User: The target is a transcriptional regulator from Pallidibacillus thermolactis, possibly just one domain of it.

Target sequence: MRLLHMTKEERKKCIKNVEKHFRNYNNYKISLSNLERQLSIASSDNPRYYSPPHSNKHSSEKFIKSEIEFMKMLIETIDKALTELSDIEREFVQYRYFNKWTVNKTALEMGYSEKAIFTIRNQVMDKLIIGLGSLSFMQ

Starting minibinder, 85 residues: MSEEERRAALTEQLLEMLDFMKELEEYIRRLERRVRERERERRESGDDEPGGSAEDRYIAYAYETAREMQRLLAEYVRNLLEALQ

A model of the two together, with the target as the first chain:
Amino acid sequence: MRLLHMTKEERKKCIKNVEKHFRNYNNYKISLSNLERQLSIASSDNPRYYSPPHSNKHSSEKFIKSEIEFMKMLIETIDKALTELSDIEREFVQYRYFNKWTVNKTALEMGYSEKAIFTIRNQVMDKLIIGLGSLSFMQ
Amino acid sequence: MSEEERRAALTEQLLEMLDFMKELEEYIRRLERRVRERERERRESGDDEPGGSAEDRYIAYAYETAREMQRLLAEYVRNLLEALQ
């Protein structure tokens, strides 16, 4: 299922954006982990910690919290989109984007021709453009 | 990091988030137009299925997700502006 009325150019741009997000998925998870650690430090109530006089602790905490919520939304959107894929389609995504294998290596590992791999890719992209929603239009 | 470098980094982040907000608003407008088109198409065809077609449900899901992201992004930008004060 995909949005109707996409031009070929719009579809190509959406595919590039989808590919970017999936290639960065693990980086988003690492970033979220780092932000959660930063929040834990910033919200510490240990009296031995001193805040510099010019520090805006409350604004820093709110900033980190909002960054965490935004990063969670990115990751959750990708996770939900992955649930819409078949087992074969998820395997393709794993090899192509999470393992960063070439099309040829992916095709060989999955036991498919190049033509079959391009069919699977198109089916995957039709689902992911919808599943990522606004992320498919954001660079 | 100096205060000037911190402010420059936060400003760069702000500009990036404003670009995201612009693209998100454009996407939301596209979804709103599609919803109106689907409503017209259903009315003209006499199709009165409860809940609409599978496409109608996907469009509604995409719209609600985009609106939620818009709310989160607006809060992030507001907090970023406060951090710059």

Where do they meet?

Reply: Two binder helices lie against the target's helical stretch from Ser59 to Lys80, its C-terminal region from Ile130 onward, and its N-terminal residues. Every structure here, and every gain, loss or lack of change, is a computed estimate rather than a measurement.

User: Could N79D give the binder a tighter hold on the target?

Reply: No, a looser hold is predicted. Asn79, on the binder's second helix, rests against target Lys62 and hydrogen-bonds to its backbone. Aspartate yields no reliable pose, perhaps because it cannot donate that bond.

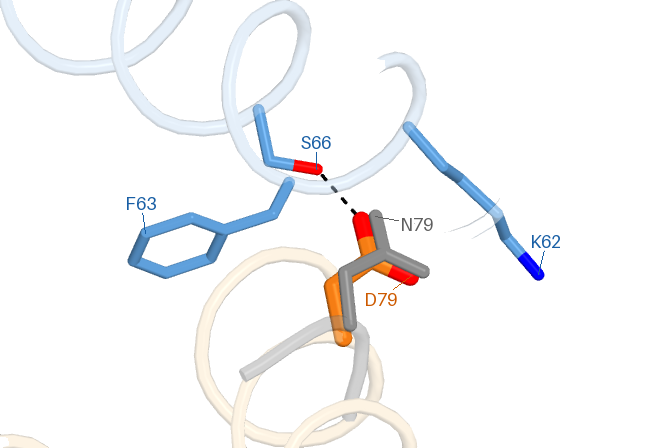
N79D near target Lys62, Phe63 and Ser66, with the old side chain gray, the new one orange and target residues blue. Dashes in these pictures mark polar contacts in a single prediction; the text counts only contacts that most of the models share.

User: Is binding enhanced by the A83L variant?

Reply: Yes, greatly enhanced in the prediction. Ala83, near the end of the second helix, only grazes target Ser59, while leucine packs against Ser59 and Phe63. Covering that aromatic ring probably outweighs losses elsewhere, including binder Tyr76's hydrogen bond to target Glu67. This becomes the parent sequence.

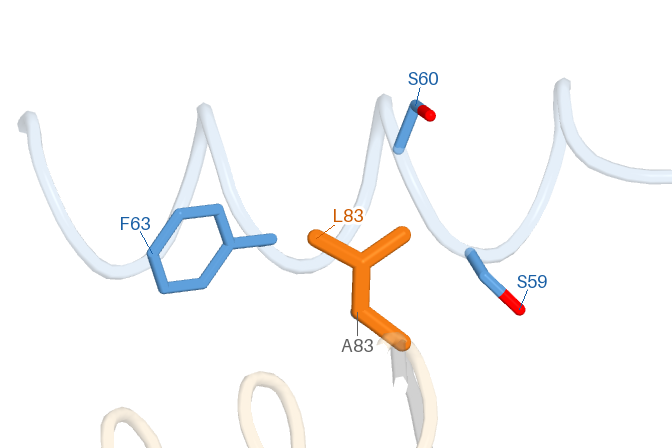
A83L with target Ser59, Ser60 and Phe63.

User: Assume E82Y were introduced. Is binding predicted to drop?

Reply: Yes, it is predicted to drop. Binder Glu82 forms a salt bridge with target Lys62. Tyrosine gives up that charge pairing and merely brushes target Ser59, which likely explains the loss.

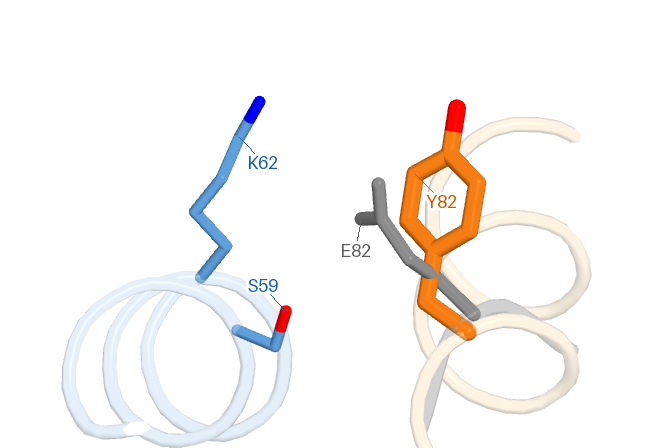
E82Y with target Ser59 and Lys62.

User: Could L10I tighten the hold?

Reply: No, the modelled hold is far looser. Leu10, on the first helix, lies against target Phe63, and with isoleucine no dependable pose emerges. Branching closer to the backbone may fit poorly here.

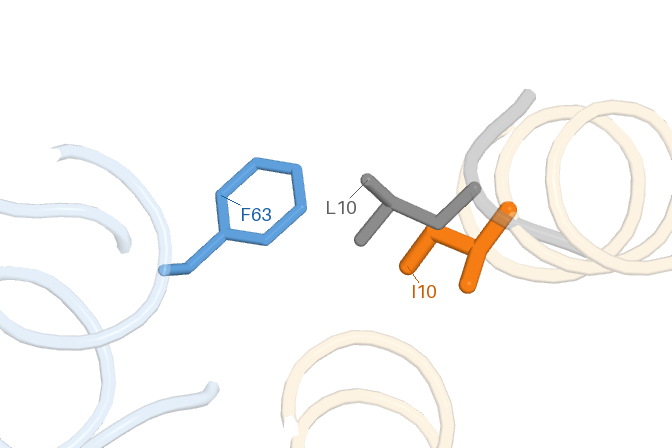
L10I with target Phe63.

User: Does L80A enhance binding?

Reply: No, predicted binding is essentially unaltered. Alanine still touches target Phe63, as binder Leu80 does, so the extra bulk seems dispensable. The parent sequence keeps leucine.

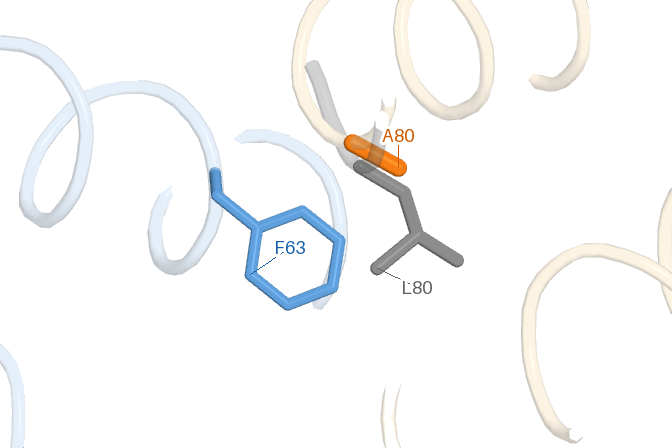
L80A with target Phe63.

User: Assume E75F were introduced. Is a drop expected?

Reply: Yes, a steep drop is expected. Glu75, on the second helix, hardly reaches target Ser66, yet phenylalanine leaves the complex without a credible pose. So faint a contact does not explain the loss.

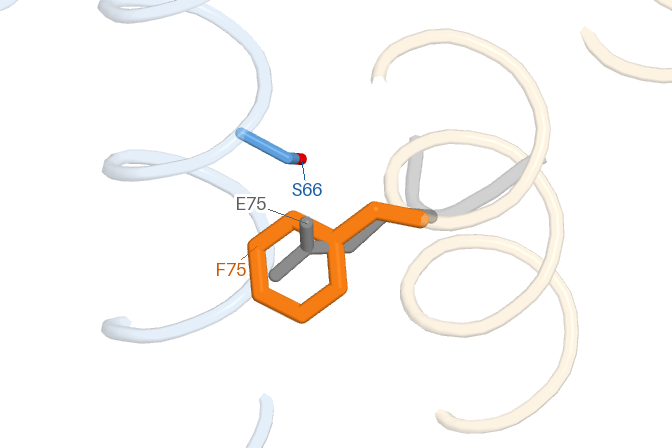
E75F with target Ser66.

User: Could D48G give a tighter hold?

Reply: No, the computed hold stays similar. Position 48 sits in a binder loop, where neither aspartate nor glycine makes lasting contact with the target.

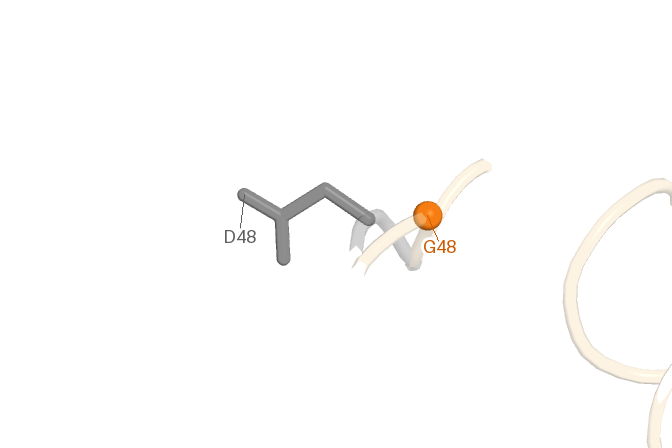
D48G, with the old binder laid onto the new pose and no target residue close enough to draw.

User: Is binding enhanced by R34D?

Reply: No, it is essentially unaltered in the model. In this parent sequence, Arg34 on the first helix has no stable target contact, and aspartate only skims target Leu3 and Leu4. The charge here appears to matter little.

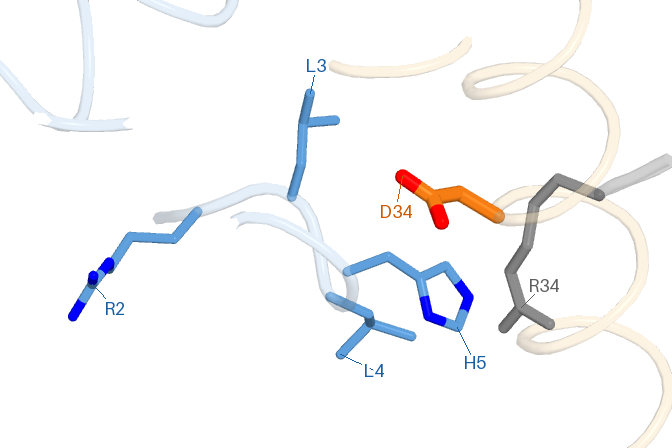
R34D with target Arg2, Leu3, Leu4 and His5.

User: Suppose R34M were introduced instead. Would predicted binding drop?

Reply: No, it is predicted to stay level. Unlike arginine, methionine settles against target Leu3 and Leu4, but binder Met69 loses contact with target Met138. The changes may offset each other, or position 34 may simply contribute little. Arginine stays.

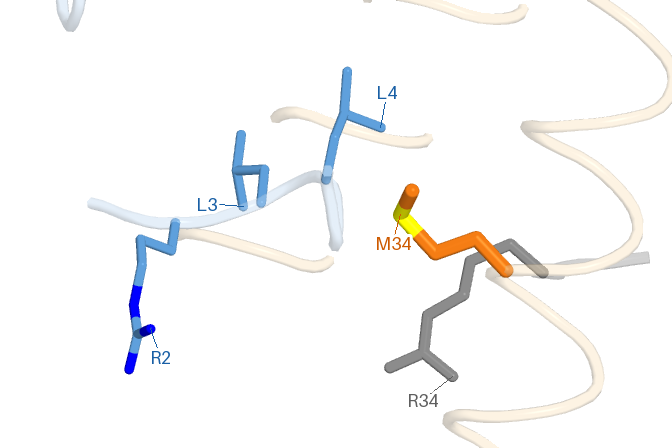
R34M with target Arg2, Leu3 and Leu4.

User: Could Y61L strengthen the hold?

Reply: No, a similar hold is predicted. Tyr61, on the second helix, leans on target Lys80. Leucine loses that contact at no evident cost, suggesting it is peripheral.

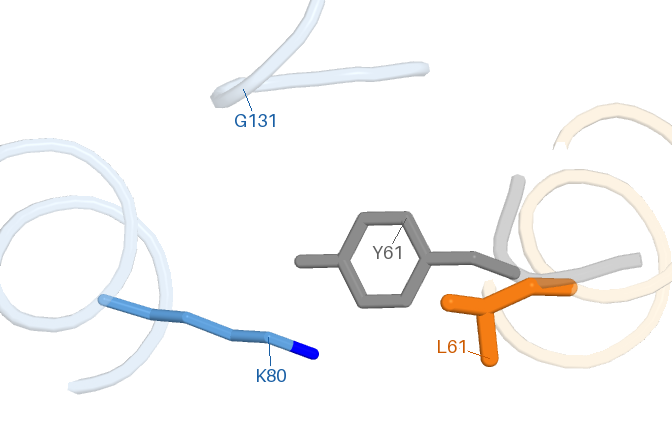
Y61L with target Lys80 and Gly131.

User: Does the M69F variant enhance binding?

Reply: Yes, predicted binding is enhanced. Met69, midway along the second helix, touches target Met73, Leu135 and Met138. Phenylalanine gives up Met138, keeps the others and adds Phe70, Leu74 and Thr77. Its broad, rigid ring probably fills this hydrophobic patch better. It joins A83L in the parent sequence.

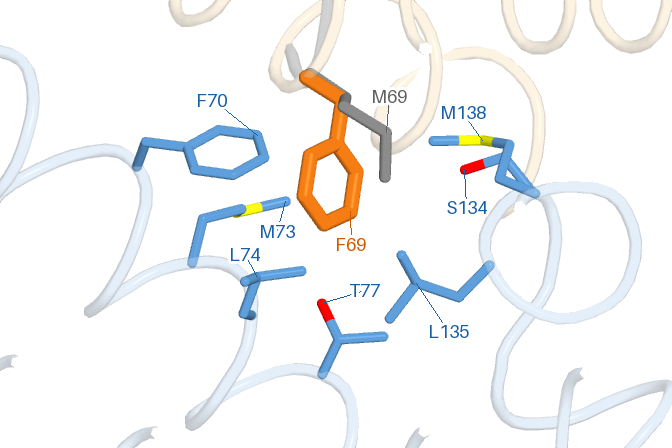
M69F with target Phe70, Met73, Leu74, Thr77, Ser134, Leu135 and Met138.

User: Assume I59L were introduced. Is binding predicted to fall?

Reply: No, it is predicted to stay level. Binder Ile59 rests on target Leu3 and leucine does not, so that contact seems to count for little.

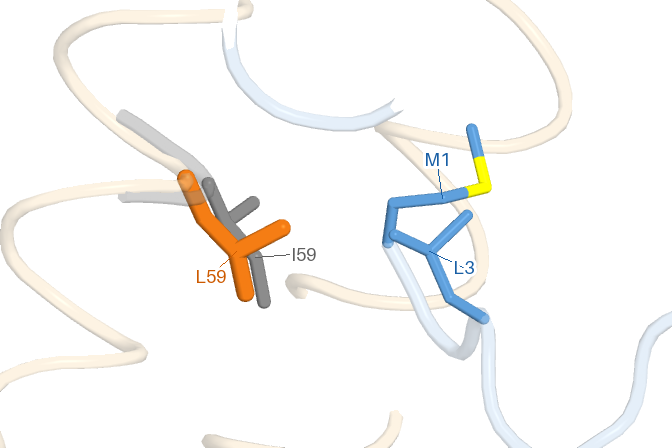
I59L with target Met1 and Leu3.

User: Could E23Q give a tighter hold?

Reply: No, the modelled hold stays similar. Glu23, on the first helix, contacts target Met138 and hydrogen-bonds to the backbone of Gln139. Glutamine preserves both and packs a little more against Gln139, so the charge looks unnecessary. The replacement is not kept.

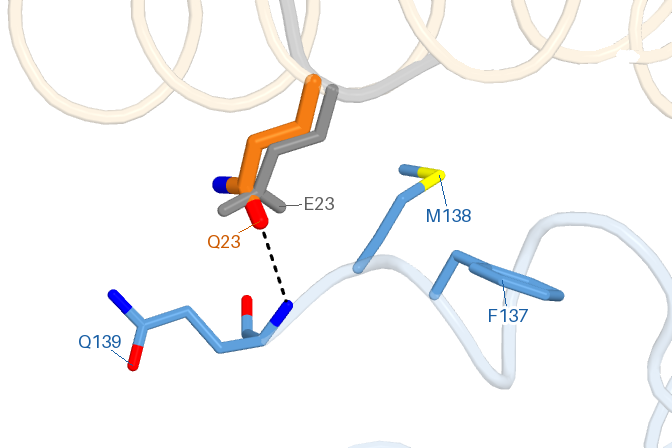
E23Q with target Phe137, Met138 and Gln139.

User: Is binding enhanced by Y58L?

Reply: Yes, enhanced in the prediction. Tyr58, early in the second helix, packs against target Met1, Leu3 and Ile130 and hydrogen-bonds to the Ile130 backbone. Leucine keeps the packing without the bond. Binder Leu31 now meets target Leu4 and binder Ala62 meets target Leu3, although binder Arg30 leaves target Phe137. The smaller side chain may let the target's N-terminus nestle closer. The parent sequence takes on Y58L.

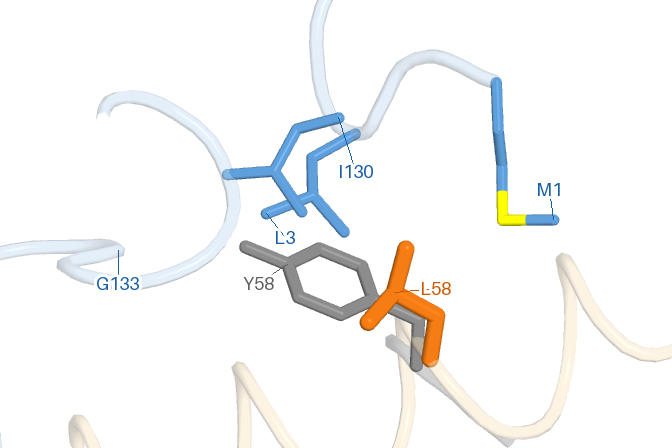
Y58L with target Met1, Leu3, Ile130 and Gly133.

User: Suppose Q13M were introduced. Is a drop predicted?

Reply: Yes, a drop is predicted. Gln13, on the first helix, hydrogen-bonds to target Glu67. Methionine cannot donate that bond and makes only glancing contact with target Phe63 and Glu67, apparently too little to compensate.

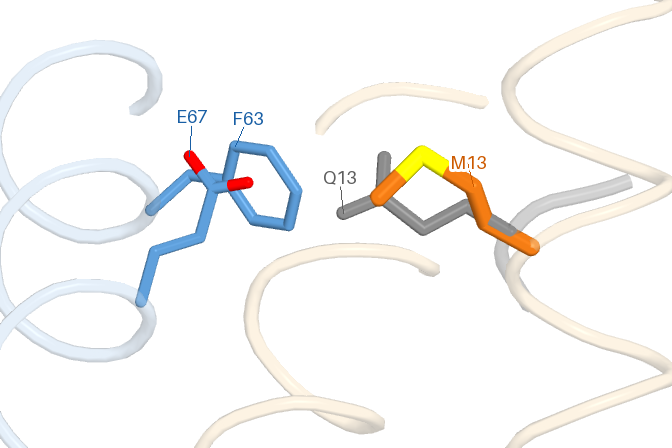
Q13M with target Phe63 and Glu67.

User: Could R30M tighten the hold?

Reply: No, the computed hold is much looser. Arg30, on the first helix, lies against target Leu4, hydrogen-bonds to the His5 backbone and forms a salt bridge with Glu10. Methionine touches target Leu4 and Phe137 but loses both polar links. Binder Tyr27 and Leu31 also let go of Leu4, and binder Leu58 of target Met1, suggesting that arginine pins the target's N-terminus in place.

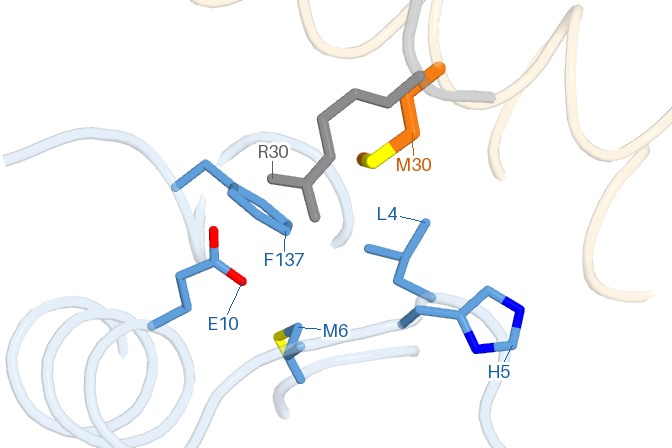
R30M with target Leu4, His5, Met6, Glu10 and Phe137.

User: Does E23Q enhance binding in the current parent sequence?

Reply: No, predicted binding is again essentially unaltered. Binder Glu23 now only grazes target Phe137 and Met138. Glutamine regains the Met138 packing and the Gln139 backbone bond, with no clear benefit.

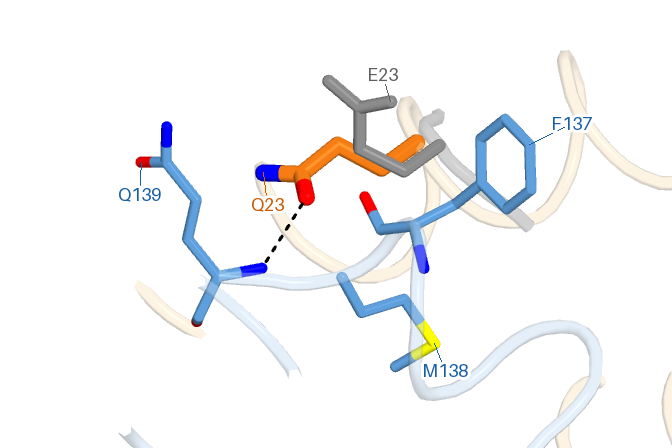
E23Q in the updated parent sequence, with target Phe137, Met138 and Gln139.

User: Assume Y76R were introduced. Is binding predicted to drop?

Reply: No, it is predicted to stay level. Tyr76, on the second helix, spans target Phe63, Ser66, Glu67 and Phe70. Arginine retains Ser66 and Phe70 and forms a salt bridge with Glu67, while binder Met17 picks up Phe63. This looks like an even trade, and tyrosine stays.

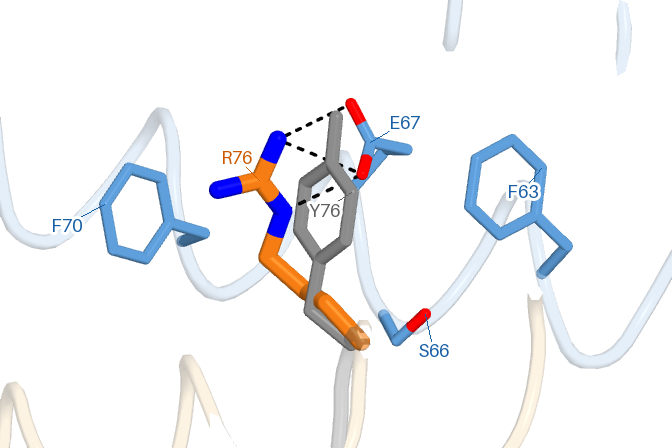
Y76R with target Phe63, Ser66, Glu67 and Phe70.

User: Which design comes out best overall?

Reply: The one carrying Y58L/M69F/A83L, which has a confidently modelled interface and is predicted to bind far better than the start.

Final sequence: MSEEERRAALTEQLLEMLDFMKELEEYIRRLERRVRERERERRESGDDEPGGSAEDRLIAYAYETAREFQRLLAEYVRNLLELLQ

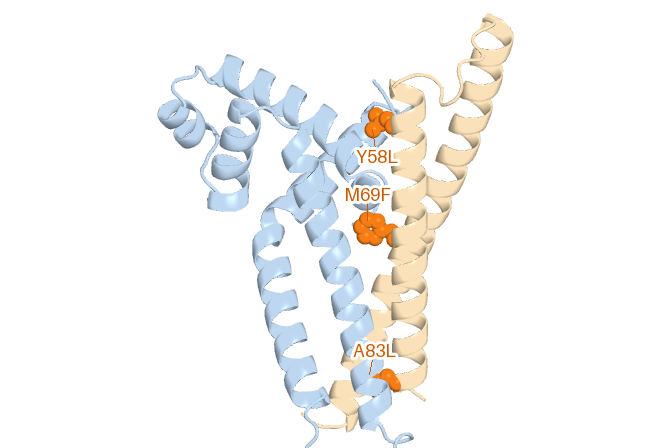
The whole final complex, target pale blue and binder pale orange, with side chains that differ from the start as orange spheres.

User: What does this target want from a binder?

Reply: The predictions favor well-fitted hydrophobic side chains: leucine at binder position 83 against target Phe63, phenylalanine at 69 against target Phe70, Met73, Leu74 and Thr77, and leucine at 58 against target Met1, Leu3 and Ile130. Binder Phe20, Tyr27, Leu72 and Leu73 also line the interface, but are untested.

They also favor specific polar partners: binder Arg30 for target Glu10 and the His5 backbone, Gln13 for target Glu67, and Asn79 and Glu82 for target Lys62. Binder positions 23, 34, 48, 59, 61, 76 and 80 tolerate the replacements tried.

The predictions argue against trading those polar links for hydrophobic bulk, and against aspartate at binder position 79, isoleucine at 10 or phenylalanine at 75.